# Mutating a minibinder against excinuclease ABC subunit C

A tryptophan in a loop, flanked by hydrophobic and basic side chains, marked the binding site on excinuclease ABC subunit C, a DNA repair protein from the Bacteroidota/Chlorobiota group. An 88-residue minibinder faced this site with two helices. All structures and changes in binding were computed, not measured.

Target sequence: MAHSVYILQSEENGRYCVGRSQNPERRVEHHNSTSTGFTARCRPWRLVFQQEFSTKDEAIQAEKLLKGWKSRKMTRYVVEGTIDLEERIGDT

Starting binder: DEPEDPAADRLQKAFIRELHRVSPVTLHVLTILDGLMVDSERERRAAGEPFTVDDLIRIVRRLEAAFPPELRLTDSTYETMRRIAAEQ

Predicted structure:
Amino acid sequence: MAHSVYILQSEENGRYCVGRSQNPERRVEHHNSTSTGFTARCRPWRLVFQQEFSTKDEAIQAEKLLKGWKSRKMTRYVVEGTIDLEERIGDT
Amino acid sequence: DEPEDPAADRLQKAFIRELHRVSPVTLHVLTILDGLMVDSERERRAAGEPFTVDDLIRIVRRLEAAFPPELRLTDSTYETMRRIAAEQ
């Protein structure tokens, strides 16, 4: 099974949402139809990035690092391809 | 936080691309870089001064001091960053 990290961008305010899913397209449909709270206030969401990883642990690690970034510009750099998540995962 | 400074944004992206070209980096190193850039840009904005290539180079040398096995840059990398900054 695929282990993908995805990034959604709000069409309402440009904010990003980062997550992990085996099916990012279905996940974006969920965010746009049945979500509540912050994610509902930012609808509609657009899938702007996804990347499949070989293992679940790699995908978890990438998701944690993306969620830990304080600046939206770093997330935008991943979306734009300036930063490549697959190149080096882990602190080795 | 600072998409309205296109010159700083271009410089930062050029540096990240150059870093990937000449040396592998981990996402951990990029996370530290994120924090340092945000702090430096915030300080410059508060002082009413622009973020410059020298600010970025100072940040990067601090990273090299902290993570030498993961981050290996040459003088030519820094010269490339200055050249890109001058062209913008």
């Amino acid at each position: 099974m695929a282990h993908s990290v995805y990034i959604l961008q709000s069409e309402e305010n440009g904010r990003y949402c980062v997550g992990r899913s085996q099916n990012p397209e279905r996940r974006v449909e969920h965010h746009n139809s049945t979500s509540t709270g912050f994610t509902a206030r930012c609808r509609p969401w657009r899938l702007v990035f996804q990347q499949e990883f070989s293992t679940k642990d790699e995908a978890i690690q990438a998701e944690k690092l993306l969620k830990g970034w304080k600046s939206r510009k770093m997330t935008r750099y991943v979306v734009e391809g300036t930063i490549d998540l697959e190149e080096r995962i882990g602190d080795t | 936080d600072e998409p309205e400074d296109p010159a700083a944004d271009r410089l930062q992206k050029a540096f990240i691309r150059e870093l990937h070209r000449v040396s592998p980096v981990t996402l951990h190193v990029l996370t530290i870089l994120d924090g340092l850039m945000v702090d430096s840009e915030r300080e410059r904005r508060a002082a009413g001064e622009p973020f410059t290539v020298d600010d970025l180079i100072r940040i990067v040398r601090r990273l090299e001091a902290a993570f030498p096995p993961e981050l290996r840059l040459t003088d030519s990398t820094y010269e490339t960053m200055r050249r890109i900054a001058a062209e913008q």

Each mutant was made from the template, meaning the best binder so far, which was replaced only when a mutant improved on it.

Mutant 1. Leucine 27 was changed to phenylalanine and aspartate 34 to tyrosine, both in helix 2. Leu27 had touched target Leu65, Leu85 and Ile89; Asp34 had rested against target Trp69 and Met74 and hydrogen-bonded to the backbone of Lys70 and Ser71. Relative to the template, the predicted interaction was weaker. No reliable pose emerged, perhaps because the rings crowded the interface.

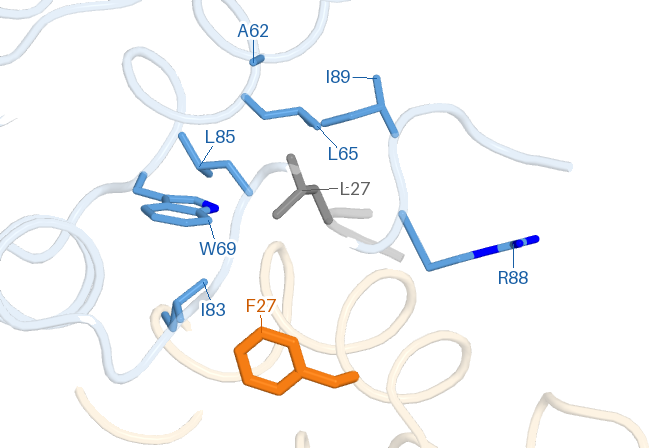
Leucine 27 (gray) to phenylalanine (orange), with target residues in blue, including Leu65, Leu85 and Ile89. Here and below, any dashes link polar atoms that lie close in one sampled model; the text goes by what most predictions agree on, which may be fewer bonds.

Mutant 2. Aspartate 9 in helix 1 was changed to asparagine, and loop proline 24 to alanine. Asp9 had formed a salt bridge with target Arg76 and a hydrogen bond with Tyr77; Pro24 had grazed target Arg88. Put simply, this binder was predicted to stick far less tightly. Its placement was uncertain, and either lost charge or a looser loop could have been responsible.

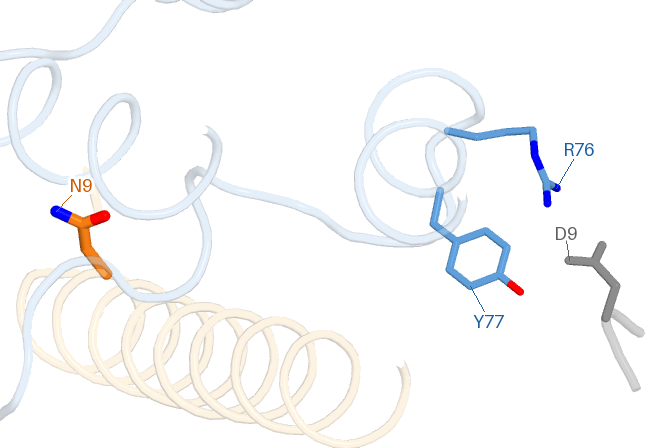
Aspartate 9 to asparagine, beside target Arg76 and Tyr77.

Mutant 3. Isoleucine 16 in helix 1 was changed to lysine, and glutamate 41 in helix 2 to aspartate. Ile16 had nestled against target Tyr77, Thr82 and Ile83; Glu41 had paired with target Lys73. The computed verdict was a severely impaired binder. No dependable complex was found; burying a charge or shortening the acid may have hurt.

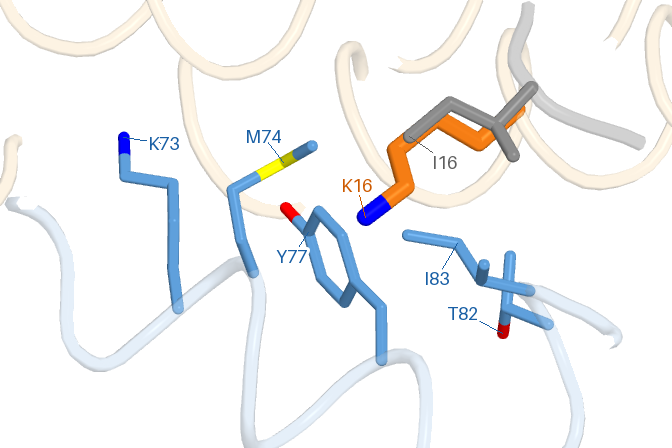
Isoleucine 16 to lysine, near target Tyr77, Thr82 and Ile83.

Mutant 4. Lysine 13 in helix 1 was changed to leucine, and leucine 30 in helix 2 to lysine. Lys13 had paired with target Glu80 and touched Tyr77 and Thr82, near the like-charged Arg76; Leu30 had brushed target Trp69, Met74 and Ile83. The prediction classed this mutant as strongly affinity-lowering. Its pose was unresolved, but a broken salt bridge and a charge among hydrophobic groups were plausible causes.

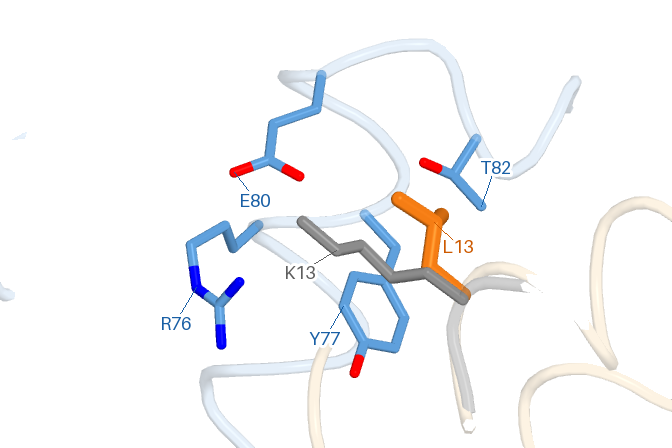
Lysine 13 to leucine, near target Arg76, Tyr77 and Glu80.

Mutant 5. Aspartate 9, the partner of target Arg76, was changed to alanine, and leucine 27, from the hydrophobic patch around target Leu65, to glutamine. The modelled interaction was weaker than the template's. New contacts could not be trusted; lost charge or added polarity might explain the decline.

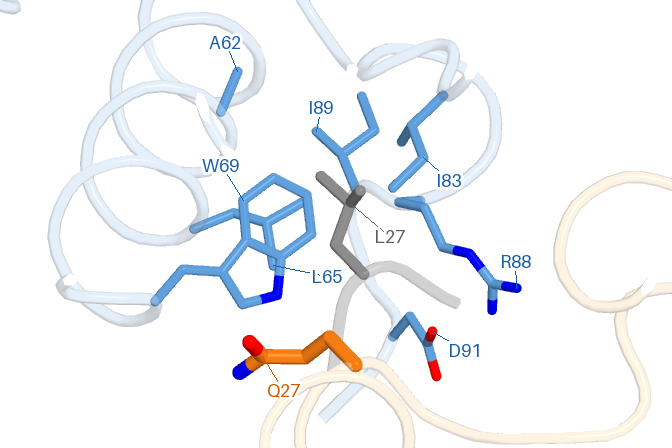
Leucine 27 to glutamine, near target Leu65, Trp69 and Ile89.

Mutant 6. Aspartate 9, which had engaged target Arg76 and Tyr77, was changed to glutamate, and loop leucine 71, which had no steady contact, to isoleucine. This binder was expected to stick more tightly and became the template. Glu9 kept the salt bridge but lost the hydrogen bond, binder His20 switched from target Glu87 to Asp84, and binder Leu27 reached target Ala62. The longer acid may have let the helices settle better, although an indirect effect of binder Ile71 remained possible.

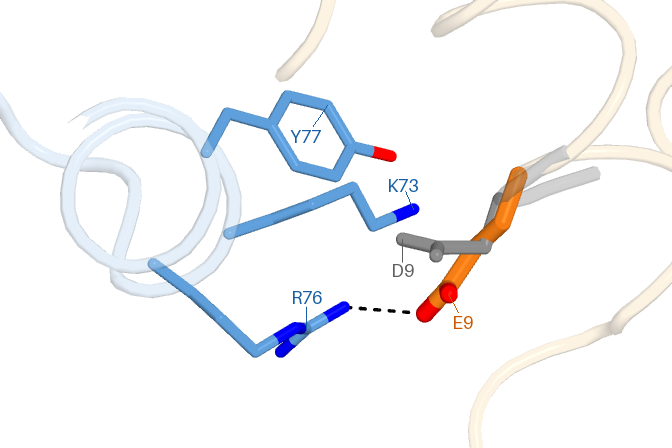
Aspartate 9 to glutamate, beside target Lys73, Arg76 and Tyr77.

Mutant 7. Loop glutamate 4 was changed to arginine, and glutamate 9 to aspartate. They had formed salt bridges with target Lys73 and Arg76, respectively. The predicted verdict was a greatly impaired binder. No convincing pose appeared; repulsion of the arginine, the acid's shorter reach, or both may have contributed.

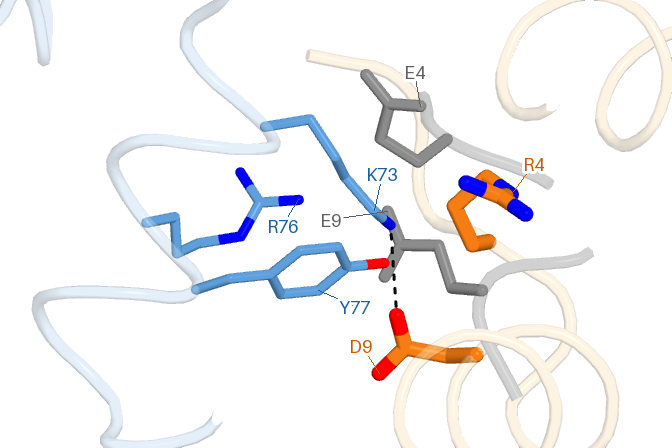
Glutamate 4 to arginine and glutamate 9 to aspartate, near target Lys73 and Arg76.

Mutant 8. Leucine 27, then against target Ala62 and Leu65, was changed to tyrosine. This mutation was predicted to be affinity-lowering. Tyr27 met target Leu65 and Trp69, and the binder shifted, gaining polar links to target Thr82 and Lys73 but losing contacts with Ile83 and Asp84. The ring was probably too bulky for the earlier fit.

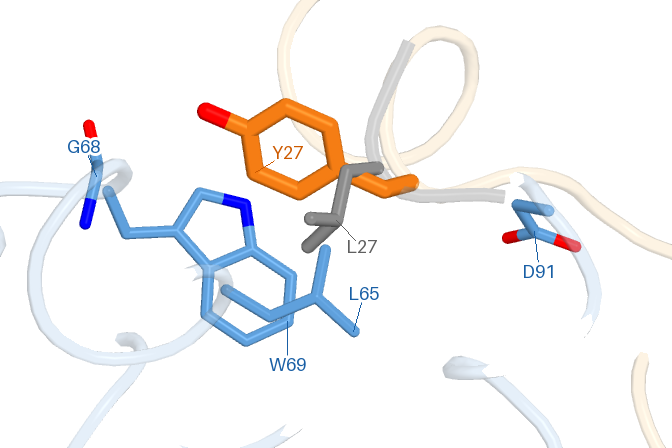
Leucine 27 to tyrosine, beside target Leu65 and Trp69.

Mutant 9. Histidine 20 in helix 1 was changed to valine, and valine 38 in helix 2 to threonine. His20 had hydrogen-bonded to the backbone of target Asp84; Val38 had touched target Lys70 and Ser71. Against the template, the computed interaction was far weaker. Without a credible pose, contacts could not explain the loss.

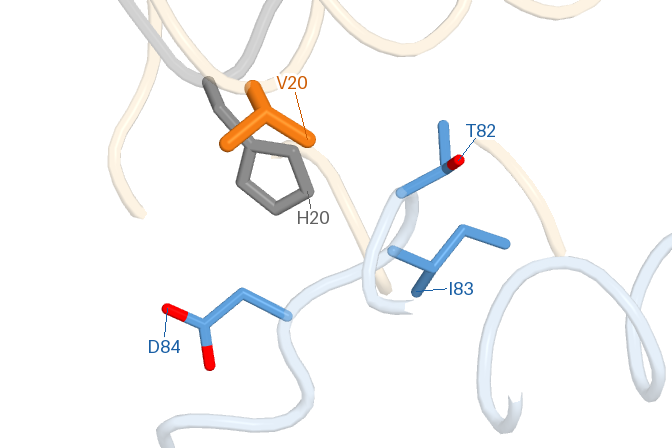
Histidine 20 to valine, near target Thr82, Ile83 and Asp84.

Mutant 10. Glutamine 12 in helix 1 was changed to phenylalanine, and isoleucine 71 to alanine. Gln12 had hydrogen-bonded to target Lys73 and Tyr77; binder Ile71 had no lasting target contact. The binder was predicted to hold much less tightly. Phe12 lay against target Met74 and Tyr77, perhaps a poor exchange for hydrogen bonds, though the alanine might also have loosened the fold.

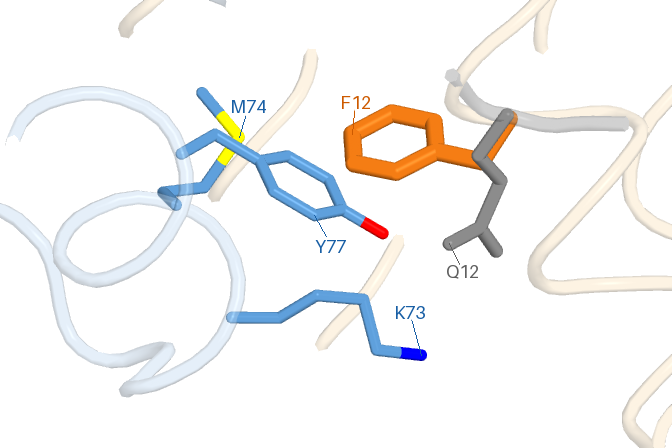
Glutamine 12 to phenylalanine, beside target Lys73, Met74 and Tyr77.

Mutant 11. Terminal aspartate 1, which had grazed target Arg72, was changed to glutamine, and glutamate 41, paired with target Lys73, to valine. The modelled verdict was an impaired binder. Neither new residue held a contact, and the pose shifted, losing packing against target Ala62, Trp69 and Ile83. Removing two acids probably reduced attraction to this basic surface.

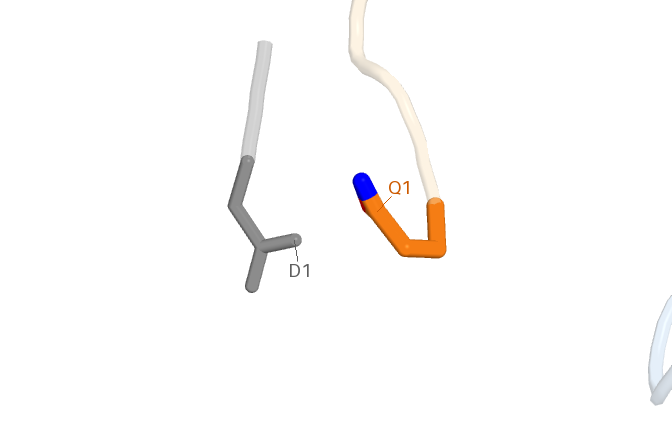
Aspartate 1 to glutamine, with no target residue near enough to draw.

Mutant 12. Glutamine 12, the hydrogen-bond partner of target Lys73 and Tyr77, was changed to arginine. The mutation was computed to be sharply affinity-lowering. The binder could not be placed reliably; a long, positive side chain presumably sat badly beside the target lysine.

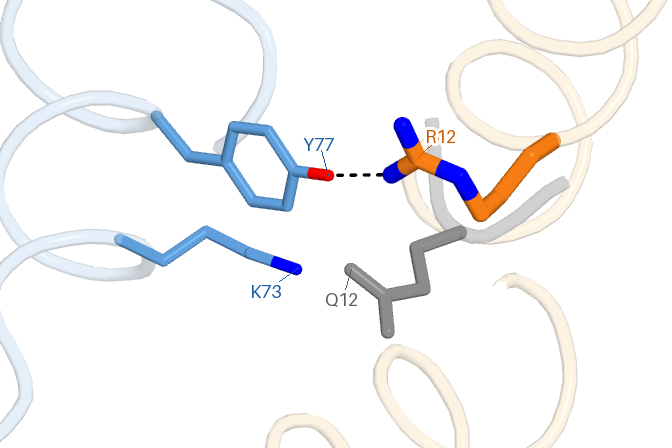
Glutamine 12 to arginine, beside target Lys73 and Tyr77.

Mutant 13. Glutamate 4, paired with target Lys73, was changed to leucine, and aspartate 34, which had gripped the target backbone at Lys70 and Ser71, to serine. Relative to the template, the predicted interaction was much weaker. The geometry remained uncertain, but leucine could form no salt bridge and serine was possibly too short.

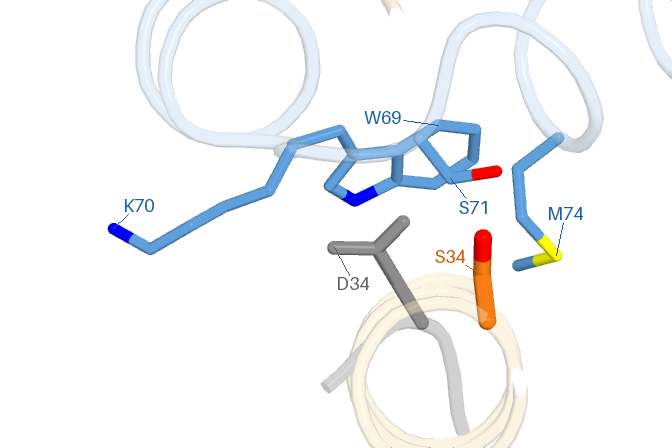
Aspartate 34 to serine, near target Trp69, Lys70 and Ser71.

Mutant 14. Leucine 27, in contact with target Ala62 and Leu65, was changed to histidine. In short, the binder was expected to stick far less tightly. Like tyrosine, histidine met target Leu65 and Trp69 in a shifted pose that gave up contacts with Ile83 and Asp84. This patch apparently preferred an aliphatic side chain.

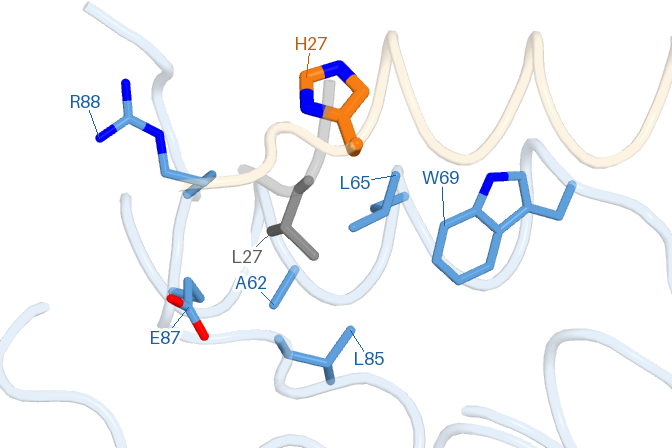
Leucine 27 to histidine, near target Ala62, Leu65 and Trp69.

Mutant 15. Histidine 20, which had leaned on target Asp84, was changed to valine alone. The computed verdict was an improved binder, which became the template. Val20 packed against target Arg88, and backbone hydrogen bonds linked binder Val20 and Ser23 to that arginine. These gains apparently outweighed lost contacts with target Tyr77 and Thr82. The result also implicated binder Thr38, at least alongside Val20, in the decline of mutant 9.

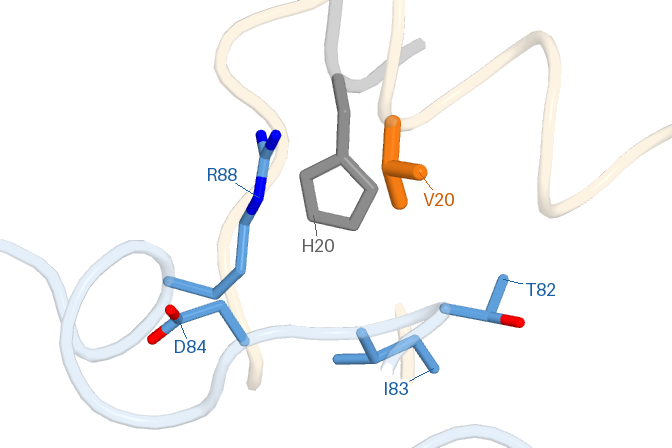
Histidine 20 to valine, near target Asp84 and Arg88.

Mutant 16. In helix 2, histidine 28 was changed to isoleucine and valine 38 to histidine. His28 had skimmed target Leu65; Val38 had touched target Lys70 and Ser71. The pair was predicted to be affinity-enhancing and was carried forward. Ile28 lightly met target Gln61, Leu65 and Thr92, and His38 rested on target Lys70. Binder Met37 also reached target Met74. Extra hydrophobic contact may have helped, but neither mutation was tested alone.

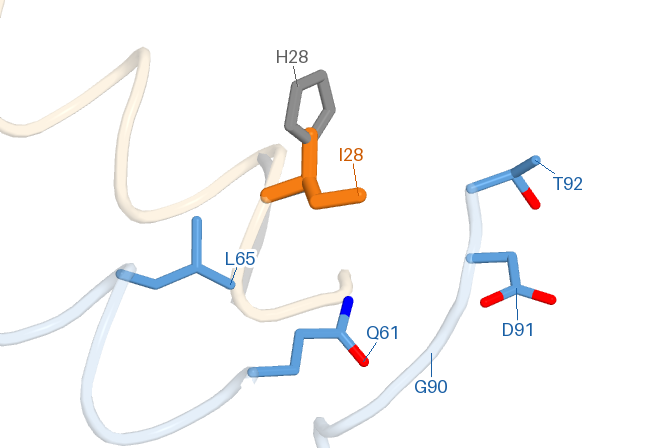
Histidine 28 to isoleucine, near target Gln61, Leu65 and Thr92.

Mutant 17. Leucine 30, then against target Ile83, was changed to alanine, and aspartate 34, still bonded to the target's tryptophan loop, to leucine. The modelled interaction was far weaker than the template's. No trustworthy pose resulted; alanine may have left a gap, and leucine's side chain could not accept hydrogen bonds.

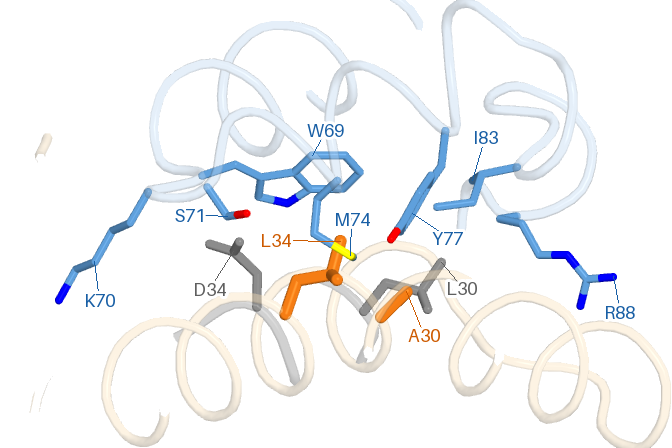
Leucine 30 to alanine and aspartate 34 to leucine, near target Trp69, Ser71 and Ile83.

Mutant 18. Isoleucine 16, lodged among target Met74, Tyr77 and Ile83, was changed to valine. The binder was predicted to stick much less tightly. Val16 reached only target Ile83, suggesting that the missing carbon had been needed to span the patch.

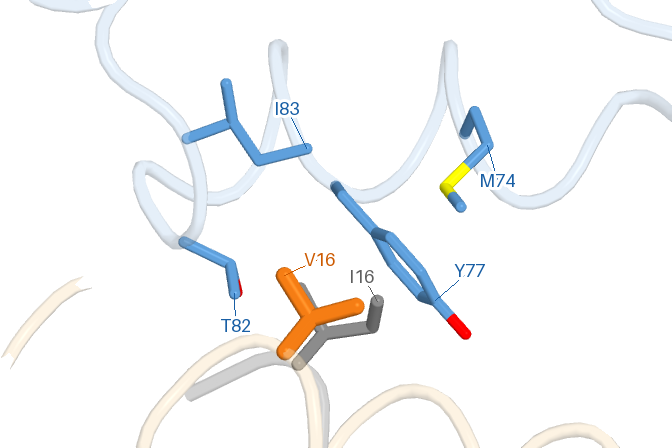
Isoleucine 16 to valine, beside target Met74, Tyr77 and Ile83.

The best design was mutant 16, predicted to bind far better than the starting binder, with a confidently modelled interface. It carried Glu9, Val20, Ile28, His38 and Ile71.

Final binder: DEPEDPAAERLQKAFIRELVRVSPVTLIVLTILDGLMHDSERERRAAGEPFTVDDLIRIVRRLEAAFPPEIRLTDSTYETMRRIAAEQ

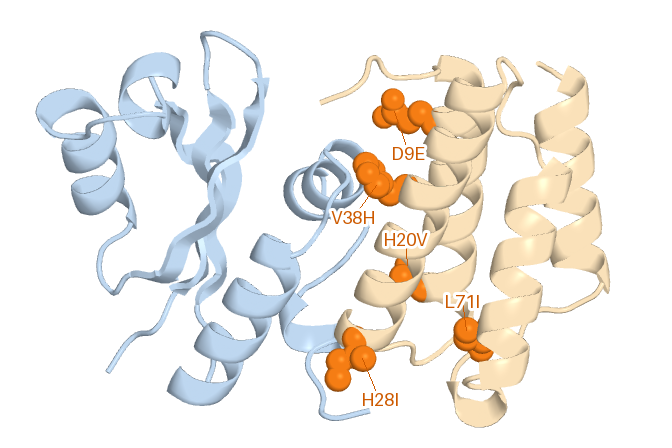
The final complex, with the target pale blue, the binder pale orange and mutated side chains as orange spheres.

The predictions favored a binder with a closely fitted aliphatic core: Ile16 against target Met74, Tyr77 and Ile83, Leu27 against target Ala62 and Leu65, and Val20 against target Arg88. They also favored neutral, polar Gln12 beside target Lys73. On the less direct evidence of paired mutations, they favored binder Asp34 at the tryptophan loop, acids at positions 4, 9 and 41 facing target Lys73 and Arg76, hydrophobic Leu30, and Ile28 together with His38. The changes they disfavored included rings or polar groups at binder position 27, a shorter side chain at 16, bulky replacements at 12, threonine at 38, and the removal of acids opposite the target's basic residues.